Target, the class Ib ribonucleoside-diphosphate reductase assembly flavoprotein NrdI from Bacillota: MLIVYMSLVGNTRRFVEKLGLPSLEITDHNAFTTVDQPYLMIVPTYEIEVTDIMNDFIETGDNLSYCQGVIGGGNLNFNDLFCFTAKDLAMDYDLPLLHTFEFMGNSHDVEKVKELAKEIEESTSIQRTK

Starting minibinder, 67 residues: QRRRRYLSEERRILLRLIVKIDKMMADETDEIIALFEDDDDDDDDEIIKLLRKYSAKKIAKLLKELQ

This is the structural model for those sequences.
């Protein structure tokens, strides 16, 4: 399972590194890159002016059709703003919000995302076989 | 596509502060992680607890400065 993500201060990058899955970091320099395989999107929580490179990415080519869901990182001190970037992306593009975590995540968050990635791959393979 | 909704003044201020808080936290994040050099899974929960605590202090400080 490919992981497509962005990171401003390193929290999201540290989480993605703990997953040990193939990954693509989106920046201002590669936001219009296309992918040709299923992926999970992992995003931190910031105002749109910071995170809109992820909107640019998902709207490029067929990238939306390959996205299997959104995972959000945030800070619970911001209360009802917790993970609003992931929530907005999921709502705006009609994608499942699969998981949320704080800062760089804990071992439970890592295990949960690995389980989701495996389940999604197995479900897709079963459908294609039939 | 990109949502813009009327928000309370407090919520708009908090949205702008999220970037600033995380940038202020960057050095402390590195220092806290360095204190937990062994790869113990229980350390991640302690790291997160400390980051939440320091983040809350910085948020409170910045909100006082806006008064």
């Amino acid at each position: 399972m490919l992981i497509v993500y962005m990171s401003l201060v390193g929290n999201t990058r540290r989480f993605v590194e703990k997953l040990g899955l193939p990954s693509l970091e989106i920046t201002d320099h590669n936001a219009f890159t296309t992918v040709d395989q299923p992926y999970l999107m992992i995003v931190p929580t910031y105002e749109i002016e910071v995170t809109d490179i992820m909107n640019d990415f998902i709207e490029t080519g067929d990238n939306l059709s390959y996205c299997q869901g959104v995972i959000g990182g945030g800070n619970l001190n911001f209360n009802d703003l917790f993970c609003f970037t992931a929530k907005d992306l999921a709502m705006d593009y009609d994608l499942p919000l699969l998981h949320t975590f704080e800062f760089m995540g804990n071992s439970h968050d890592v295990e949960k995302v690995k389980e989701l990635a495996k389940e999604i791959e197995e479900s897709t393979s079963i459908q294609r076989t039939k | 596509q990109r949502r813009r909704r009327y928000l309370s003044e407090e919520r708009r201020i908090l949205l702008r502060l999220i970037v600033k808080i995380d940038k202020m936290m960057a050095d402390e994040t590195d220092e806290i992680i360095a204190l937990f050099e062994d790869d113990d899974d229980d350390d991640d929960d302690e790291i997160i607890k400390l980051l939440r605590k320091y983040s809350a202090k910085k948020i409170a400080k910045l909100l006082k400065e806006l008064q």

All structures and binding outcomes here were computed by a predictive model, and none was measured experimentally.

## Mutant 1: p.Leu51Arg

According to the prediction, p.Leu51Arg bound worse than the starting design, which remained the incumbent. In binder helix 2, Leu51 had rested against target Phe103 and Met104. Arginine kept Phe103 and hydrogen-bonded to target Asn11 but lost Met104. The new bond apparently did not repay placing a charge on a hydrophobic patch.

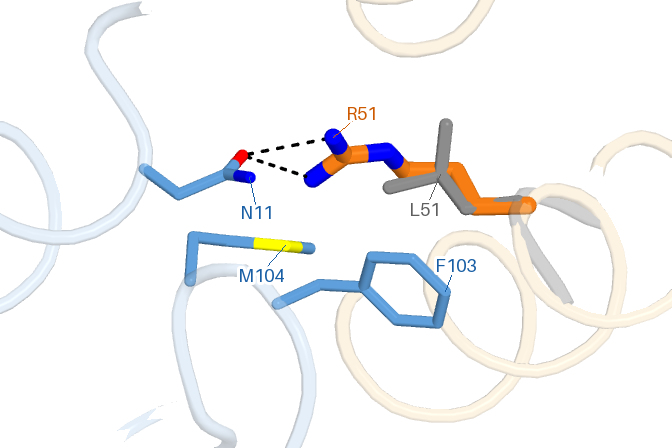
Close-up of p.Leu51Arg, with the old side chain gray, the new one orange, and target Asn11, Phe103 and Met104 blue. These views use one predicted model apiece and draw its polar contacts as dashes; the discussion ignores those that don't recur across predictions.

## Mutant 2: p.Ile33Gly + p.Arg52Gln

The mutant p.Ile33Gly + p.Arg52Gln was predicted to be affinity-lowering and was dropped. In helix 1, glycine gave up the contact of Ile33 with target Arg14. In helix 2, glutamine kept the backbone hydrogen bond to target Asn77 but lost the salt bridge to target Glu102. Either loss, or glycine's tendency to loosen helices, could have been responsible.

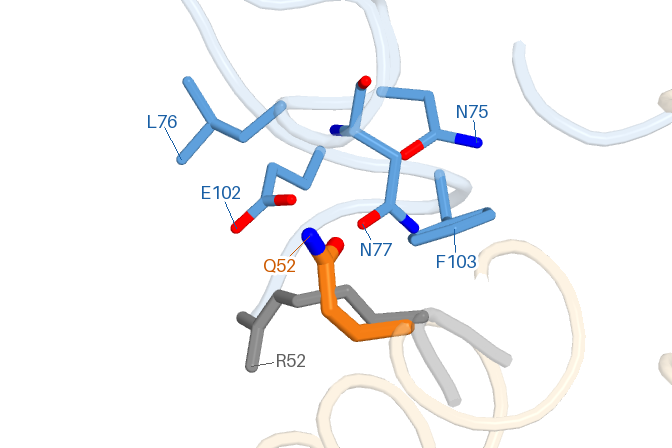
The p.Arg52Gln site with target Asn77, Glu102 and Phe103.

## Mutant 3: p.Asp44His

In the model, p.Asp44His seemed to bind about as strongly as the incumbent and was not kept. Binder Asp44, in helix 2, had formed a salt bridge with target Lys18 and touched target Asn106. Histidine instead lay against Lys18 and hydrogen-bonded to it, suggesting that a polar partner could substitute for a charged one.

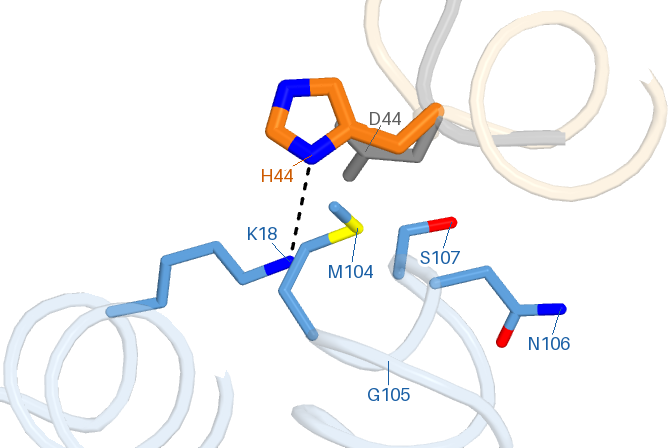
The p.Asp44His site with target Lys18, Asn106 and Ser107.

## Mutant 4: p.Arg3Leu

If p.Arg3Leu was made, the binder was expected to bind equally well, so the incumbent stood. Neither side chain at this position in the N-terminal loop made a lasting contact with the target.

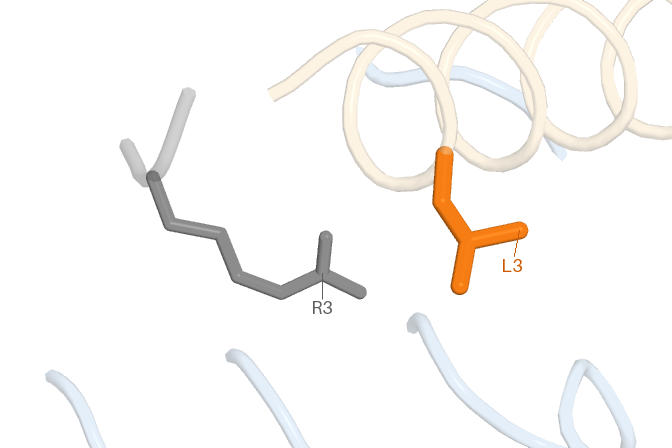
The p.Arg3Leu site, with the old binder superposed on the new pose and no target residue near enough to draw.

## Mutant 5: p.Ile59Lys

Introducing p.Ile59Lys increased predicted affinity, and this mutant became the incumbent. In helix 2, Ile59 had leaned on target Asn77 and Phe78. Lysine retained Phe78 and hydrogen-bonded to the Asn77 backbone, so a long carbon chain with a donor at its tip seemed to suit the site. Further contacts may have helped: binder Leu7 met target Phe84, and binder Leu15 and Arg16 met target Glu47.

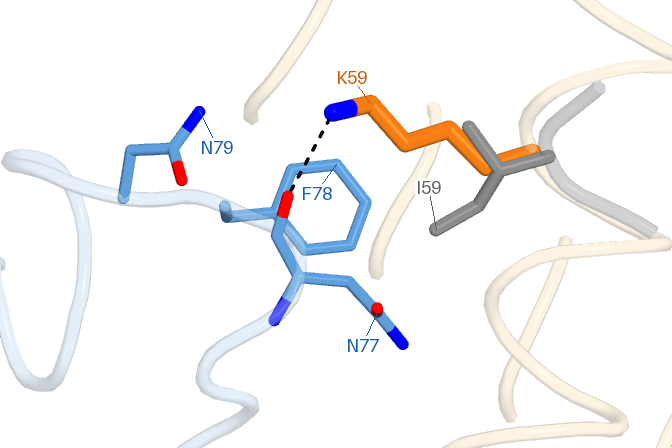
The p.Ile59Lys site with target Asn77, Phe78 and Asn79.

## Mutant 6: p.Asp45Gln

With p.Asp45Gln, computed affinity fell sharply, and the mutation was discarded. Binder Asp45, in helix 2, had hydrogen-bonded to target Asn106. The mutant could not be placed reliably on the target, so its contacts were unknown. A need for the short, charged carboxylate was plausible but remained an inference.

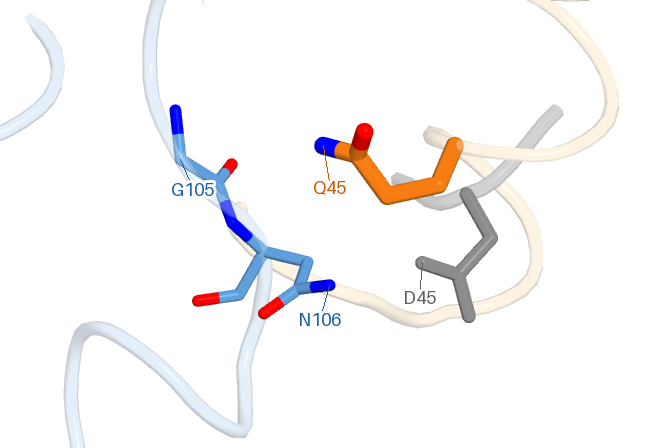
The p.Asp45Gln mutant superposed on the earlier design's pose, with target Gly105 and Asn106.

## Mutant 7: p.Leu51Met

According to the prediction, p.Leu51Met bound no differently from the incumbent and was not adopted. Methionine covered target Phe103 and Met104 as leucine had, consistent with this patch accepting a flexible hydrophobic side chain of similar size.

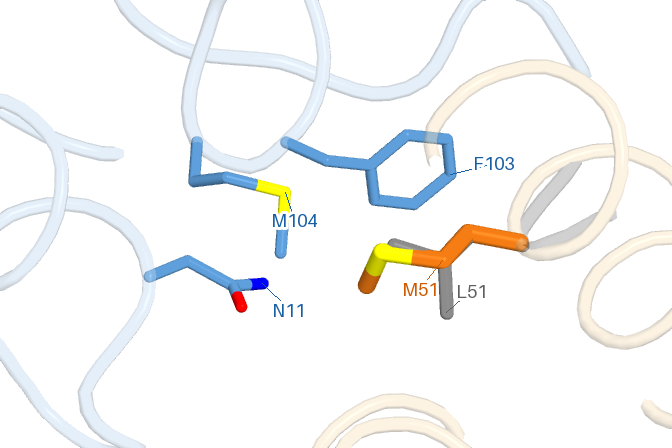
The p.Leu51Met site with target Asn11, Phe103 and Met104.

## Mutant 8: p.Leu51Phe

The mutation p.Leu51Phe was computed to be affinity-lowering, so leucine stayed. The ring still touched target Phe103 and Met104, but contacts shifted elsewhere. Binder Lys23 left target Leu8, while binder Arg3, Ala26 and Ser55 reached target Asp92, Val9 and Asn77, respectively. The contacts alone did not explain the decline, though the bulky ring may have altered how the helices sat.

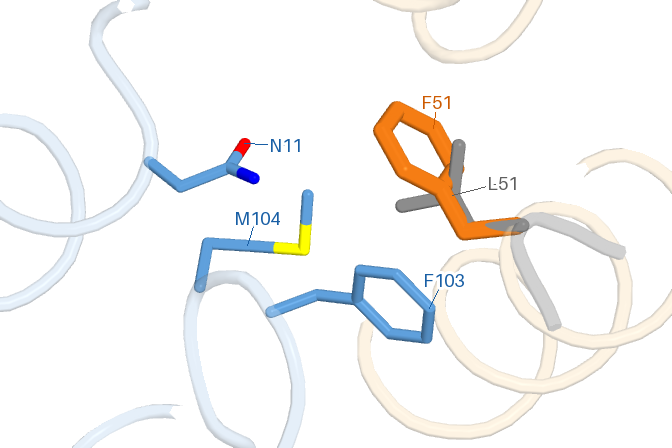
The p.Leu51Phe site with target Asn11, Phe103 and Met104.

## Mutant 9: p.Arg11Ile

As modelled, p.Arg11Ile seemed to bind about as strongly as the incumbent and was set aside. In helix 1, Arg11 had formed a salt bridge with target Asp80 and lain against target Leu81, whereas isoleucine only grazed Leu81. Binder Arg4 and Leu14 also lost target Ile48 and Phe78, respectively. The salt bridge appeared dispensable.

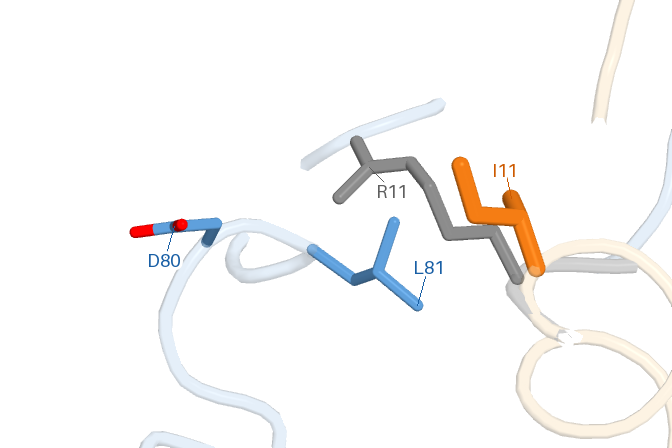
The p.Arg11Ile site with target Asp80 and Leu81.

## Mutant 10: p.Arg2Asn + p.Ala56Gly

If p.Arg2Asn + p.Ala56Gly was made, binding was expected to be equally good, and neither mutation was kept. In the N-terminal loop, asparagine lost arginine's contact with target Asn55 and its salt bridge to target Glu59. In helix 2, residue 56 only brushed target Asn77 either way. New contacts, including a hydrogen bond from binder Ser55 to target Asn77, may have offset the losses.

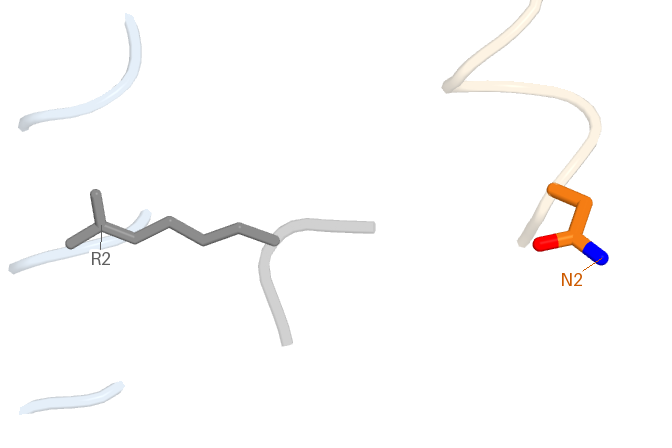
The p.Arg2Asn site, with the old binder superposed on the new pose and no target residue near enough to draw.

## Mutant 11: p.Ser55Thr

Introducing p.Ser55Thr decreased predicted affinity, so serine was retained. In helix 2, Ser55 had hydrogen-bonded to target Asn75 and touched target Phe103. Threonine lost both and settled against target Asn77. Its extra methyl group may have kept the hydroxyl from pointing toward Asn75.

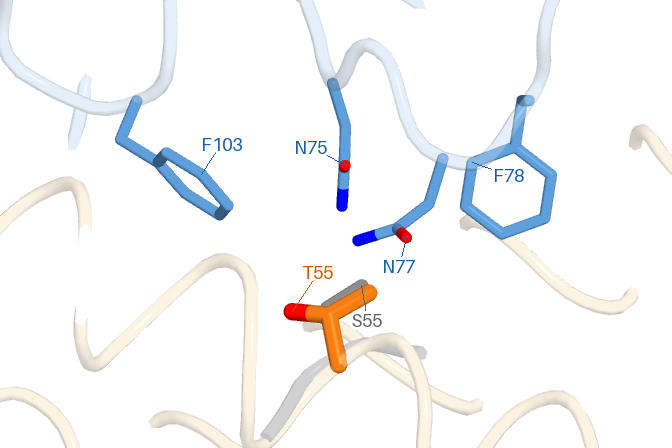
The p.Ser55Thr site with target Asn75, Asn77, Phe78 and Phe103.

## Mutant 12: p.Gln1Gly + p.Val19Thr

With p.Gln1Gly + p.Val19Thr, computed affinity rose, and both mutations joined Lys59 in the new incumbent. In helix 1, threonine kept valine's contact with target Tyr46 and added hydrogen bonds to the backbone and side chain of target Glu47. At the binder's N terminus, Gln1 had skimmed target Asp92, whereas Gly1 made a backbone hydrogen bond to target Glu59. Adding a hydroxyl while preserving valine's shape offered a plausible explanation, but neither mutation was tested alone.

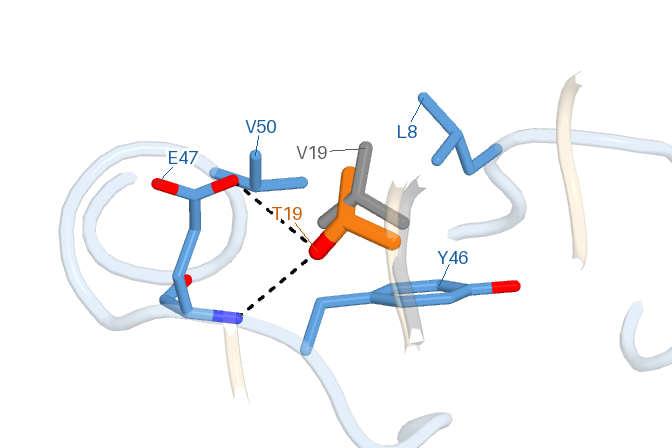
The p.Val19Thr site with target Leu8, Tyr46, Glu47 and Val50.

## Mutant 13: p.Arg4Tyr

According to the prediction, p.Arg4Tyr bound no differently from the incumbent and was not carried forward. In the binder's loop, Arg4 had no stable target partner by this stage, while tyrosine reached target Ile48. Binder Leu14 regained target Phe78, but binder Thr19 lost target Tyr46, so the changes may have cancelled.

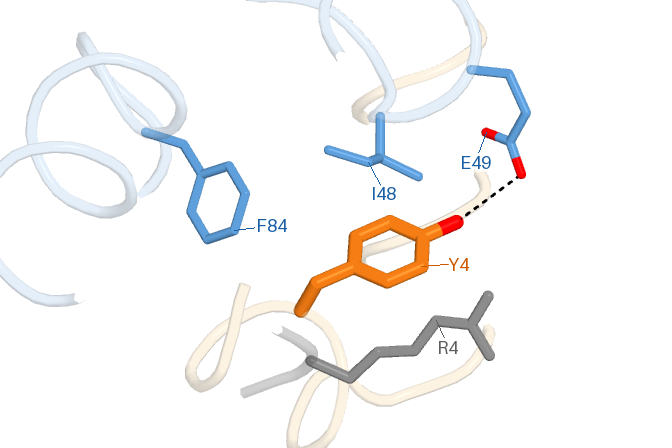
The p.Arg4Tyr site with target Ile48, Glu49 and Phe84.

## Mutant 14: p.Glu37Ala + p.Asp44Glu

The mutant p.Glu37Ala + p.Asp44Glu was predicted to be affinity-preserving, and the incumbent stood. Residue 37, in the loop between the binder's helices, had no persistent target contact in either form. Binder Glu44 kept the salt bridge to target Lys18 and the contact with target Asn106. It added a hydrogen bond to the backbone of target Ser107, without evident benefit.

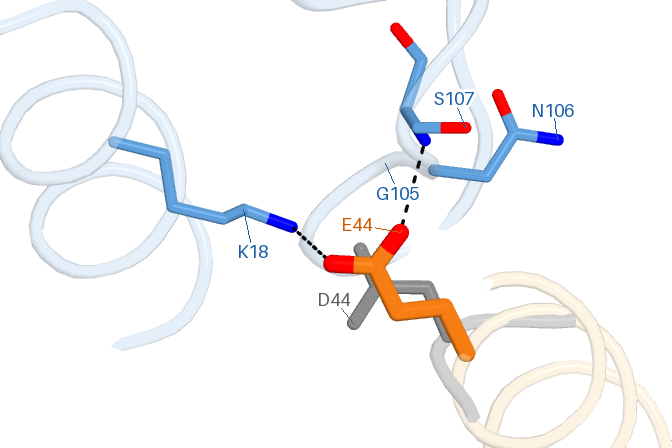
The p.Asp44Glu site with target Lys18, Asn106 and Ser107.

## Mutant 15: p.Leu51Ile

In the model, p.Leu51Ile seemed to bind about as strongly as the incumbent and was not kept. Isoleucine held both target Phe103 and Met104. Alongside the methionine, phenylalanine and arginine results, this suggested a preference for a medium-sized, nonaromatic hydrophobic side chain.

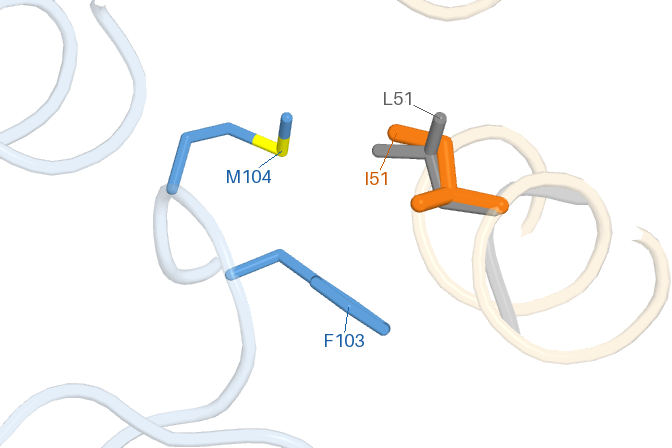
The p.Leu51Ile site with target Phe103 and Met104.

## Mutant 16: p.Thr19Asp + p.Arg52Val

If p.Thr19Asp + p.Arg52Val was made, the binder was expected to bind worse, and the pair was rejected. Binder Asp19 still touched target Tyr46 but lost the hydrogen bonds to target Glu47, whose like charge may have repelled it. Binder Val52 kept the backbone bond to target Asn77 and touched target Phe103, but forfeited the salt bridge to target Glu102. That bridge had also vanished in mutant 2, although neither mutant isolated its effect.

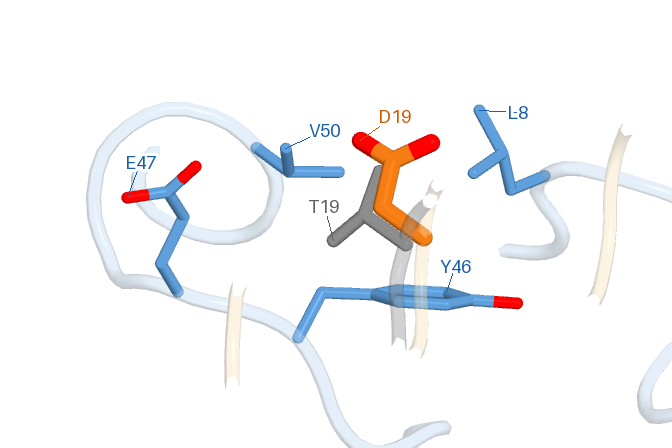
The p.Thr19Asp site with target Leu8, Tyr46, Glu47 and Val50.

## Final design and target preferences

The best design by prediction was mutant 12, which carried p.Gln1Gly + p.Val19Thr + p.Ile59Lys. It was predicted to bind better than the starting design, with a confidently modelled interface.

Final sequence: GRRRRYLSEERRILLRLITKIDKMMADETDEIIALFEDDDDDDDDEIIKLLRKYSAKKKAKLLKELQ

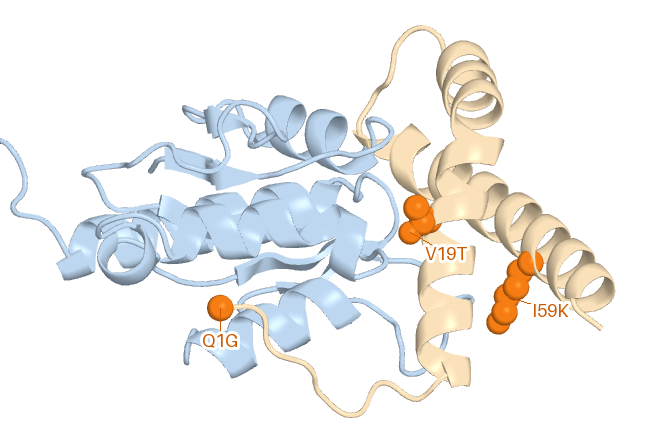
The whole final complex, with the target pale blue, the binder pale orange, and side chains that differ from the start as orange spheres.

The predictions favored hydrophobic contacts from both helices. In helix 1, binder Leu14, Leu15, Leu17, Ile18 and Ile21 together covered target Tyr46, Phe78, Leu81 and Phe84, although none was mutated. In helix 2, binder Ile47, Ile48 and Leu51 covered the target stretch from Glu102 to Asn106. Position 51 accepted leucine, methionine or isoleucine, but fared worse with arginine or phenylalanine.

Around these contacts, the predictions favored well-placed polar groups on the binder: Lys59 reaching the backbone of target Asn77, a small Ser55 at target Asn75, and Asp45 at target Asn106, where glutamine caused the largest predicted loss. With evidence only from paired mutations, they also favored binder Thr19 beside target Glu47, Gly1 near target Glu59, Arg52 opposite target Glu102, and Ile33 against target Arg14. They argued against threonine at 55 and, less certainly, an acid at 19.

Binder position 44 tolerated aspartate, glutamate or histidine as a partner for target Lys18, and the mutations tried at 2, 3, 4, 11, 37 and 56 left predicted binding about the same. Extra contacts alone were no guarantee of improvement: both predicted gains kept a contact with a target aromatic residue while adding hydrogen bonding to its neighbor.